Researcher: The target is a DUF3310 domain-containing protein from Pseudomonadales.

Target sequence: MVNHPPHYTGHPSGVECIEVAEHLPFCLGNAFEYLYLRDAKGNPLENIEKAIWYVNRHQETYPDKPALPEEAREALGMIVVHEPHPFGAAMLLIAGPQQCGSYDACMEMLKAEAERLRSGAAPRQAA

Starting minibinder: QRRENFMELLRILRFMARSGGSTEEEREYAEQMMEILSKAMRKLGIDYEELDEEVDEWEEERRR

Computed backbone of the complex, before any changes:
Amino acid sequence: MVNHPPHYTGHPSGVECIEVAEHLPFCLGNAFEYLYLRDAKGNPLENIEKAIWYVNRHQETYPDKPALPEEAREALGMIVVHEPHPFGAAMLLIAGPQQCGSYDACMEMLKAEAERLRSGAAPRQAA
Amino acid sequence: QRRENFMELLRILRFMARSGGSTEEEREYAEQMMEILSKAMRKLGIDYEELDEEVDEWEEERRR
Repeated sequence: MVNHPPHYTGHPSGVECIEVAEHLPFCLGNAFEYLYLRDAKGNPLENIEKAIWYVNRHQETYPDKPALPEEAREALGMIVVHEPHPFGAAMLLIAGPQQCGSYDACMEMLKAEAERLRSGAAPRQAA
Repeated sequence: QRRENFMELLRILRFMARSGGSTEEEREYAEQMMEILSKAMRKLGIDYEELDEEVDEWEEERRR
């Protein structure tokens, strides 16, 4: 099940991941999806670490990304306003407007959250 | 908690809209995203204007 008929995880926004991810370059789409589904399957910490890996990979290989079409921008906005920091900001940096330093800022925030989880803190969930 | 989340989103978008090297299209995209977020925040019952003013004050302090 790739396109998630069961794949929408009940995200509070009511917006499916694919509405944004399908418009992203491969690695960024994977990073976005790992964050979007971080609590649905597997281990939240491992999912965050995979997202970091994909953001870094994108930056290393082909750092440009296309601007999202209007409908995807609206989907992105609805998704991120339901996300706790740092996930809303990280997802915005992954899928939104590109700026110098955006990928570094994204990875720094996610690494701090990963370290927080390693220290035994509770995962932060969309609401 | 939710207020802090929204403050961080606005700060990131303002960073994106104001960073050097941005094209006119990228700045317009960032401004459009701010409008989209403000609408979503209002649907969630958040006083967007208060948050937006707070970010303005924070950024003005940094310009001194």

Modeller: All structures and binding effects here are computed predictions, not measurements.

Researcher: Explain what M33R, in the binder's second helix, does to binding.

Modeller: It is predicted to impair binding. Met33 packs against the target's Arg73, Leu76 and Pro97. Arginine keeps only Pro97, adding a hydrogen bond to its backbone, and the pose shifts. A positive charge probably sits poorly beside Arg73.

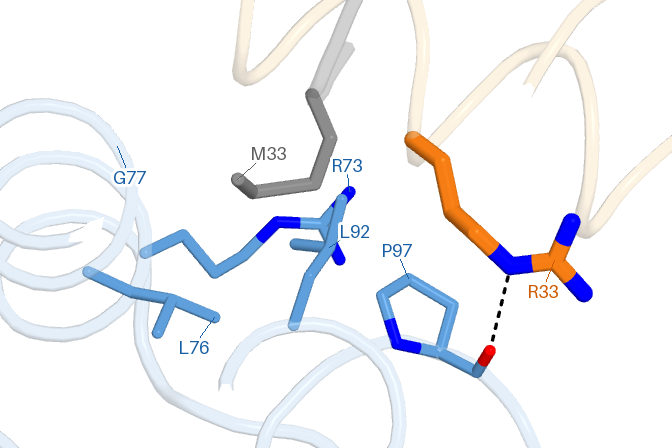
M33R with Arg73, Leu76 and Pro97, showing the old side chain in gray, the new in orange and target residues in blue. Dashes in these pictures mark polar contacts in a single prediction; only those that persist from model to model count as bonds in the text.

Researcher: Would Y29L, in the same helix, give me a better binder?

Modeller: No, a far worse one is predicted. Tyr29 touches the target's Ala67, Leu68, Arg73, Gly96 and Pro97 and hydrogen-bonds to the Ala95 backbone. Leucine, lacking the ring and hydroxyl, reaches only Pro97, and the binder moves.

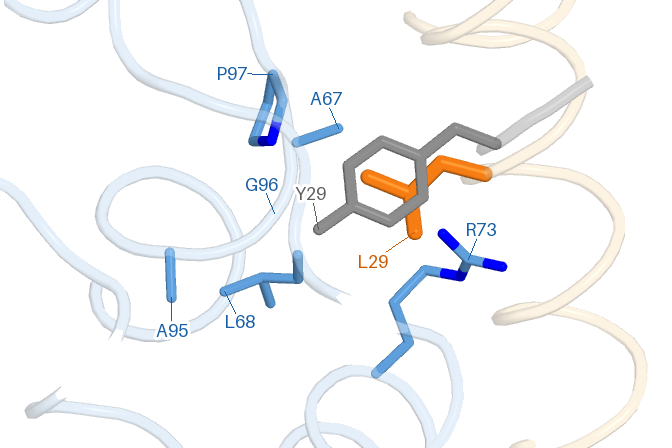
Y29L with target Ala67, Leu68, Arg73, Ala95, Gly96 and Pro97.

Researcher: Does the L9Y variant, in the first helix, bind more tightly than the reference, our best design so far?

Modeller: No, predicted binding is essentially unchanged. Leu9 rests on the target's Val80, Val81, Gly88 and Leu92. Tyrosine trades Val81 for His85 and Ala89 and hydrogen-bonds to nearby target backbone. Those bonds may only repay the cost of burying a hydroxyl, so Leu9 stays.

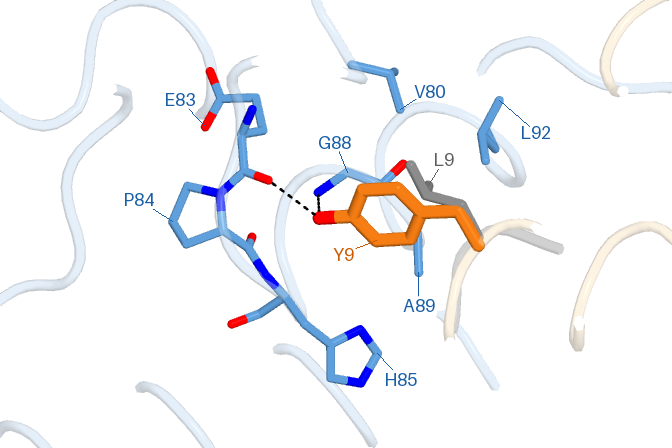
L9Y with target Val80, His85, Gly88, Ala89 and Leu92.

Researcher: What happens if we go with S19H, in the loop between the binder's helices?

Modeller: Predicted binding gets much weaker. Ser19 only grazes the target's Gln99, and histidine finds no lasting contact. That hardly explains the drop, though the turn may need a small residue.

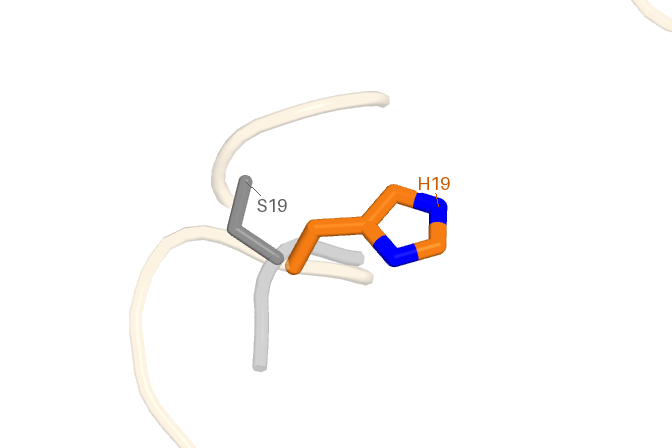
S19H, with the old binder overlaid on the new pose and no target residue close enough to draw.

Researcher: What does N5I do in the first helix?

Modeller: It enhances predicted binding and becomes the reference. Asn5 touches the target's Pro84 and His85, hydrogen-bonding to the His85 backbone. Isoleucine gives up His85 but packs on Val81, Glu83 and Pro84, suggesting that nonpolar contact is worth more here. Elsewhere, binder Glu25 and Glu26 meet target Pro97, and binder Glu28 forms a salt bridge with target Arg73.

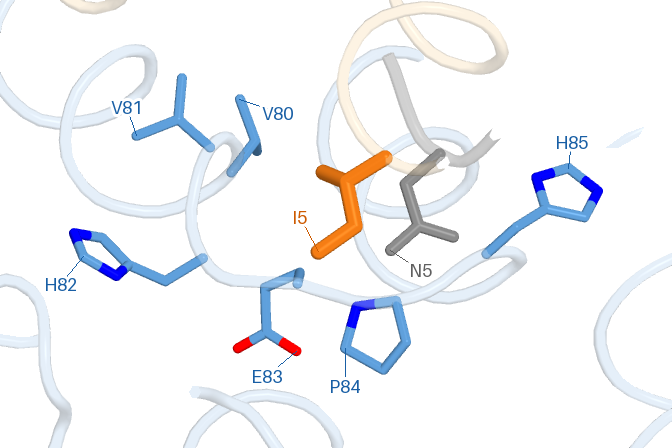
N5I with target Val81, Glu83, Pro84 and His85.

Researcher: Would ordering L37V, in the second helix, give me a better binder?

Modeller: No, a worse one is expected. Leu37 lightly brushes the target's Gly77, Val80 and Val81. Valine touches target Leu92 instead, in a shifted pose where binder Leu9 loses that same residue. Leucine's shape may help seat the helices.

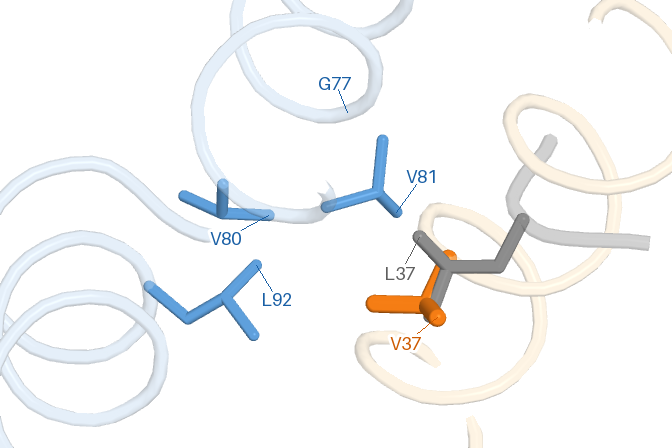
L37V with target Gly77, Val80, Val81 and Leu92.

Researcher: Does E28K, also in the second helix, tighten binding?

Modeller: No, computed binding is about the same, so we keep Glu28. Its salt bridge with the target's Arg73 disappears, and lysine finds no regular partner. That bridge apparently contributes little.

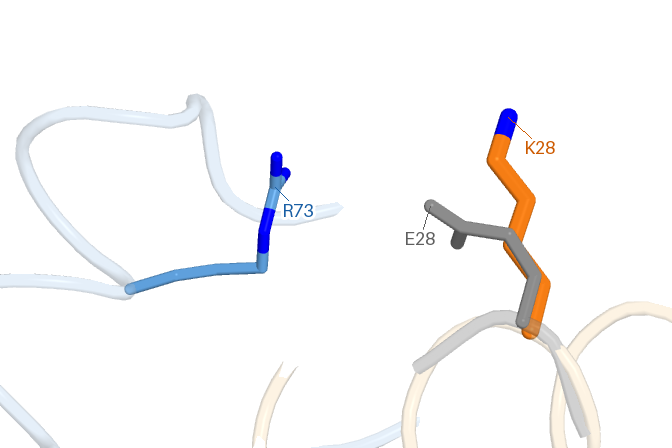
E28K with target Arg73.

Researcher: What happens with E28Y instead?

Modeller: Predicted binding weakens sharply. Tyrosine also loses the bridge without replacing it, but the previous step shows that loss is tolerable. The likelier cause is the accompanying change of pose, which pulls binder Leu9 off target Leu92, and binder Ile12 off target Ala89 and Leu93.

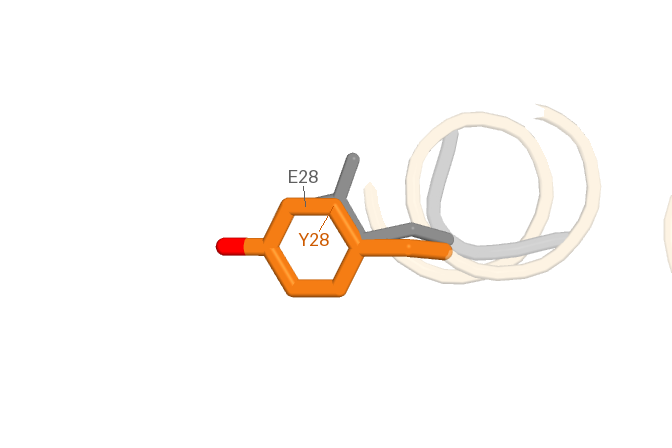
E28Y, with the old binder overlaid on the new pose and no target residue within drawing range.

Researcher: Explain the effect of I36N, further along that helix.

Modeller: It greatly impairs predicted binding. Ile36 lies against the target's Arg73 and Glu74, presumably on their nonpolar stems, which a small polar residue would cover poorly. The variant has no reliable placement, so its contacts are uncertain.

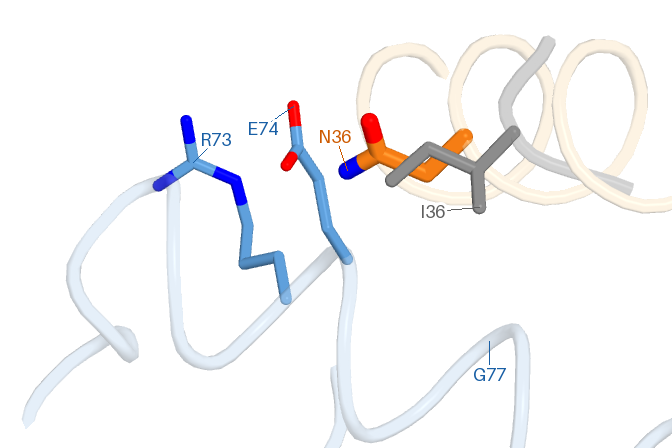
I36N with target Arg73, Glu74 and Gly77.

Researcher: Would F6L, in the first helix, make a better binder?

Modeller: No, a much worse one in the predictions. Both side chains touch the target's Val81, but the binder shifts, and its Leu9 leaves target Val80 and Leu92. The larger ring may brace the helix in position.

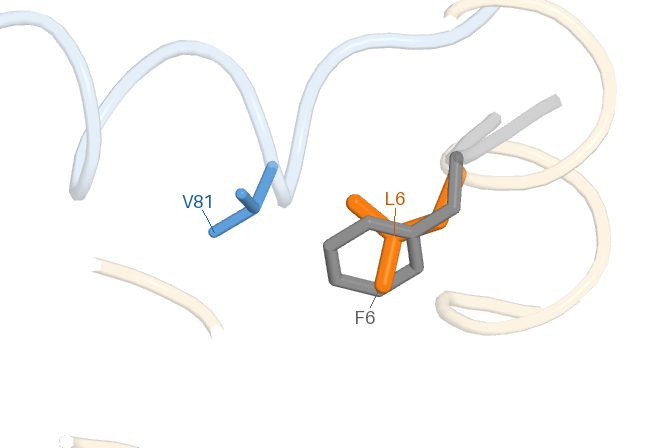
F6L with target Val81.

Researcher: Does L13F, in that helix too, bind more tightly than the reference?

Modeller: No, modelled binding is far weaker. Phenylalanine keeps leucine's contact with the target's Leu92, but the pose changes: binder Leu9 loses Leu92, and binder Ile12 loses target Ala89. The ring is probably too bulky here.

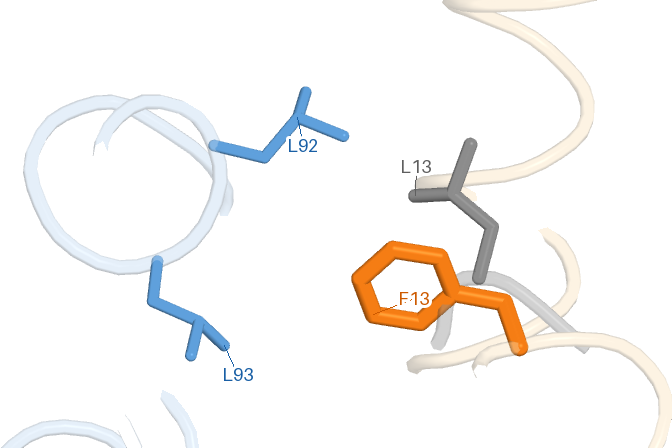
L13F with target Leu92 and Leu93.

Researcher: What if we go with Q32L, in the second helix?

Modeller: Predicted binding is roughly unchanged, and the reference stands. Gln32 hydrogen-bonds to the target's Arg73, whereas leucine simply packs against it, and binder Glu28 loses its bridge. Packing seems to offset the lost polar contacts.

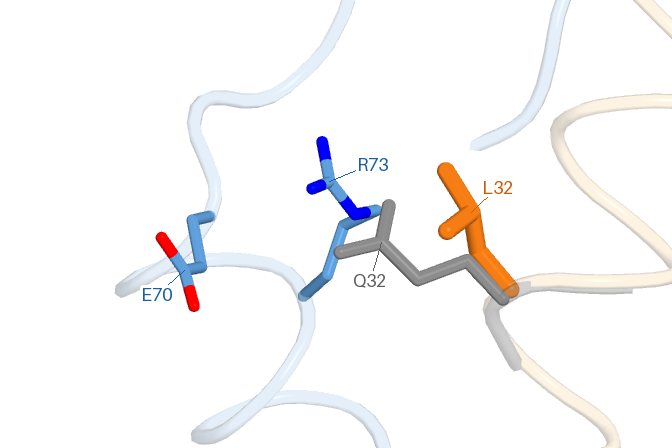
Q32L with target Glu70 and Arg73.

Researcher: And what does Q32D do?

Modeller: It enhances predicted binding, so the reference now carries N5I and Q32D. Aspartate replaces the neutral hydrogen bond with packing and a salt bridge to the target's Arg73, displacing binder Glu28's bridge. Since leucine packs there without a gain, the charge is the likely advantage.

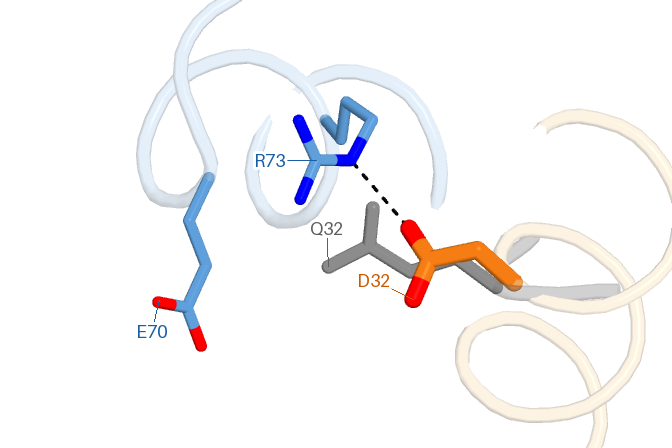
Q32D with target Glu70 and Arg73.

Researcher: Would ordering Y29D improve on that?

Modeller: No, it is predicted to be far worse. Tyr29 now packs on the target's Gly96 and Pro97 and hydrogen-bonds to the Leu92 backbone. Aspartate touches Pro97, Gln98 and Gln99, hydrogen-bonding to Gln99, but the binder shifts and its Leu9 loses target Val81 and Leu92. As with leucine, tyrosine's reach appears to be missed.

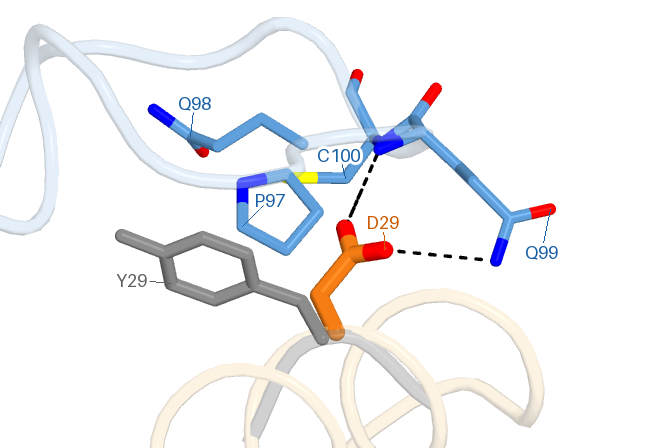
Y29D with target Pro97, Gln98 and Gln99, the old binder overlaid on the new pose.

Researcher: Does M41W, late in the second helix, bind more tightly?

Modeller: No, predicted binding is weaker. Tryptophan touches the target's Val81 just as methionine does, while binder Leu9 loses it. The big, rigid ring may crowd a spot that several binder residues share.

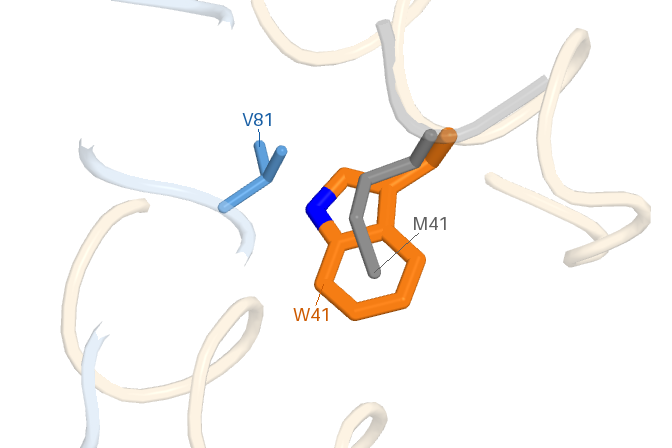
M41W with target Val81.

Researcher: What happens with E26K, early in that helix?

Modeller: Computed binding gets much weaker. Glu26 lies against the target's Pro97 and Gln99, and lysine holds neither. Binder Ile12 and Leu44 also lose contacts, so the mutation may unsettle the wider fit.

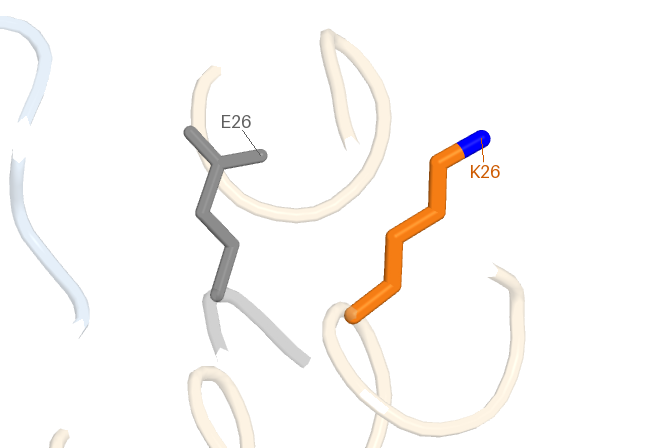
E26K, with the old binder overlaid on the new pose and no target residue near enough to show.

Researcher: Explain what R2N does at the start of the first helix.

Modeller: It impairs predicted binding. Arg2 hydrogen-bonds to the backbone of Ala127, the target's terminal residue. Asparagine, probably too short to reach it, only skims target Val81.

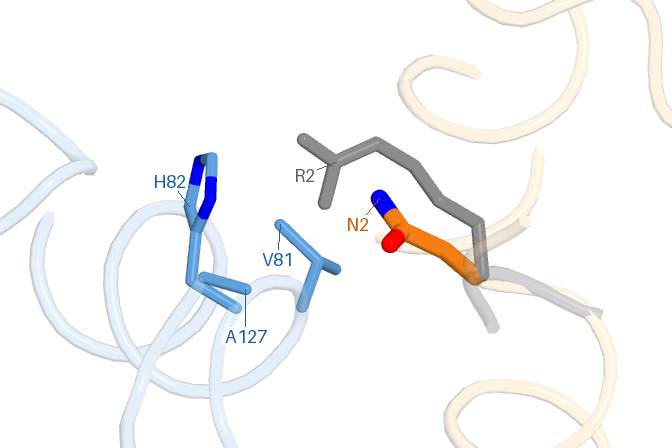
R2N with target Val81, His82 and Ala127.

Researcher: Would E35D, in the second helix, give me a better binder?

Modeller: No, a worse one is expected, though neither residue keeps contact with the target. Binder Ala40 and Met41 lose target Val81, and binder Leu44 loses target His82. Aspartate favors helices less than glutamate, which might loosen this stretch.

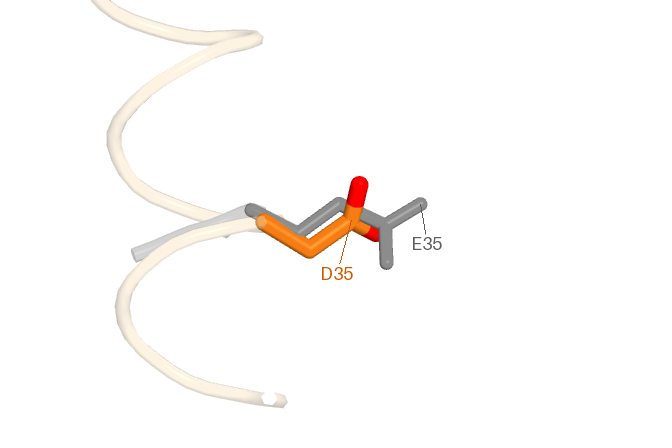
E35D, with no target residue close enough to draw.

Researcher: Does the L37M variant bind more tightly than the reference?

Modeller: No, modelled binding is weaker. Leu37 now rests on the target's Gly77. Methionine reaches target Val80 and Val81 instead, and binder Leu44 loses Val81. As with valine, the new contacts seem not to replace leucine's fit.

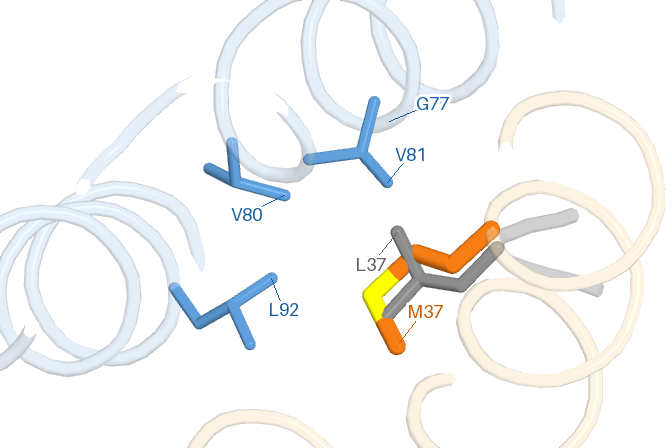
L37M with target Gly77, Val80, Val81 and Leu92.

Researcher: Which design comes out best overall?

Modeller: The one carrying N5I and Q32D, predicted to bind far better than the start, with a confidently modelled interface.

Final sequence: QRREIFMELLRILRFMARSGGSTEEEREYAEDMMEILSKAMRKLGIDYEELDEEVDEWEEERRR

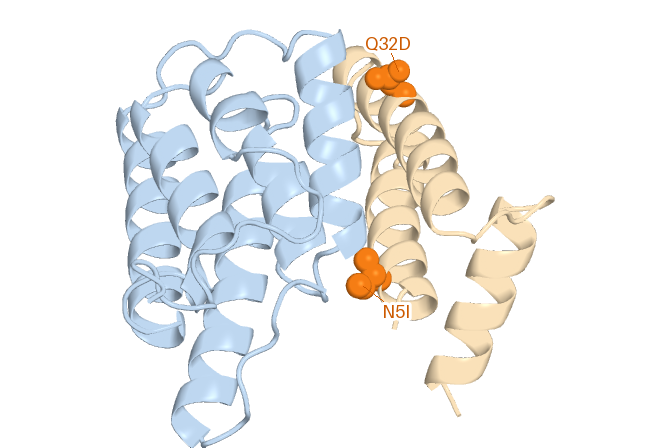
The final complex, with the target pale blue, the binder pale orange and the side chains changed by N5I and Q32D as orange spheres.

Researcher: What does this target want from a binder?

Modeller: The predictions favor well-fitted nonpolar side chains over the target's Val80, Val81, Ala89, Leu92 and Leu93. The binder's first helix supplies Ile5, Leu9, Ile12 and Leu13, apparently braced by Phe6, while its second adds Leu37 and Met41 alongside. At the target's Arg73, they favor an acid at binder position 32, with nonpolar Met33 and Ile36 beside it. The target's Pro97 region suits binder Tyr29 and Glu26, and its terminus suits the long Arg2.

They disfavor extra bulk at binder positions 13, 19, 28 and 41, smaller residues at 6 and 29, positive charge at 26 and 33, and a small polar residue at 36. Even a position off the interface, like 35, can matter, and new hydrogen bonds alone do not ensure better predicted binding.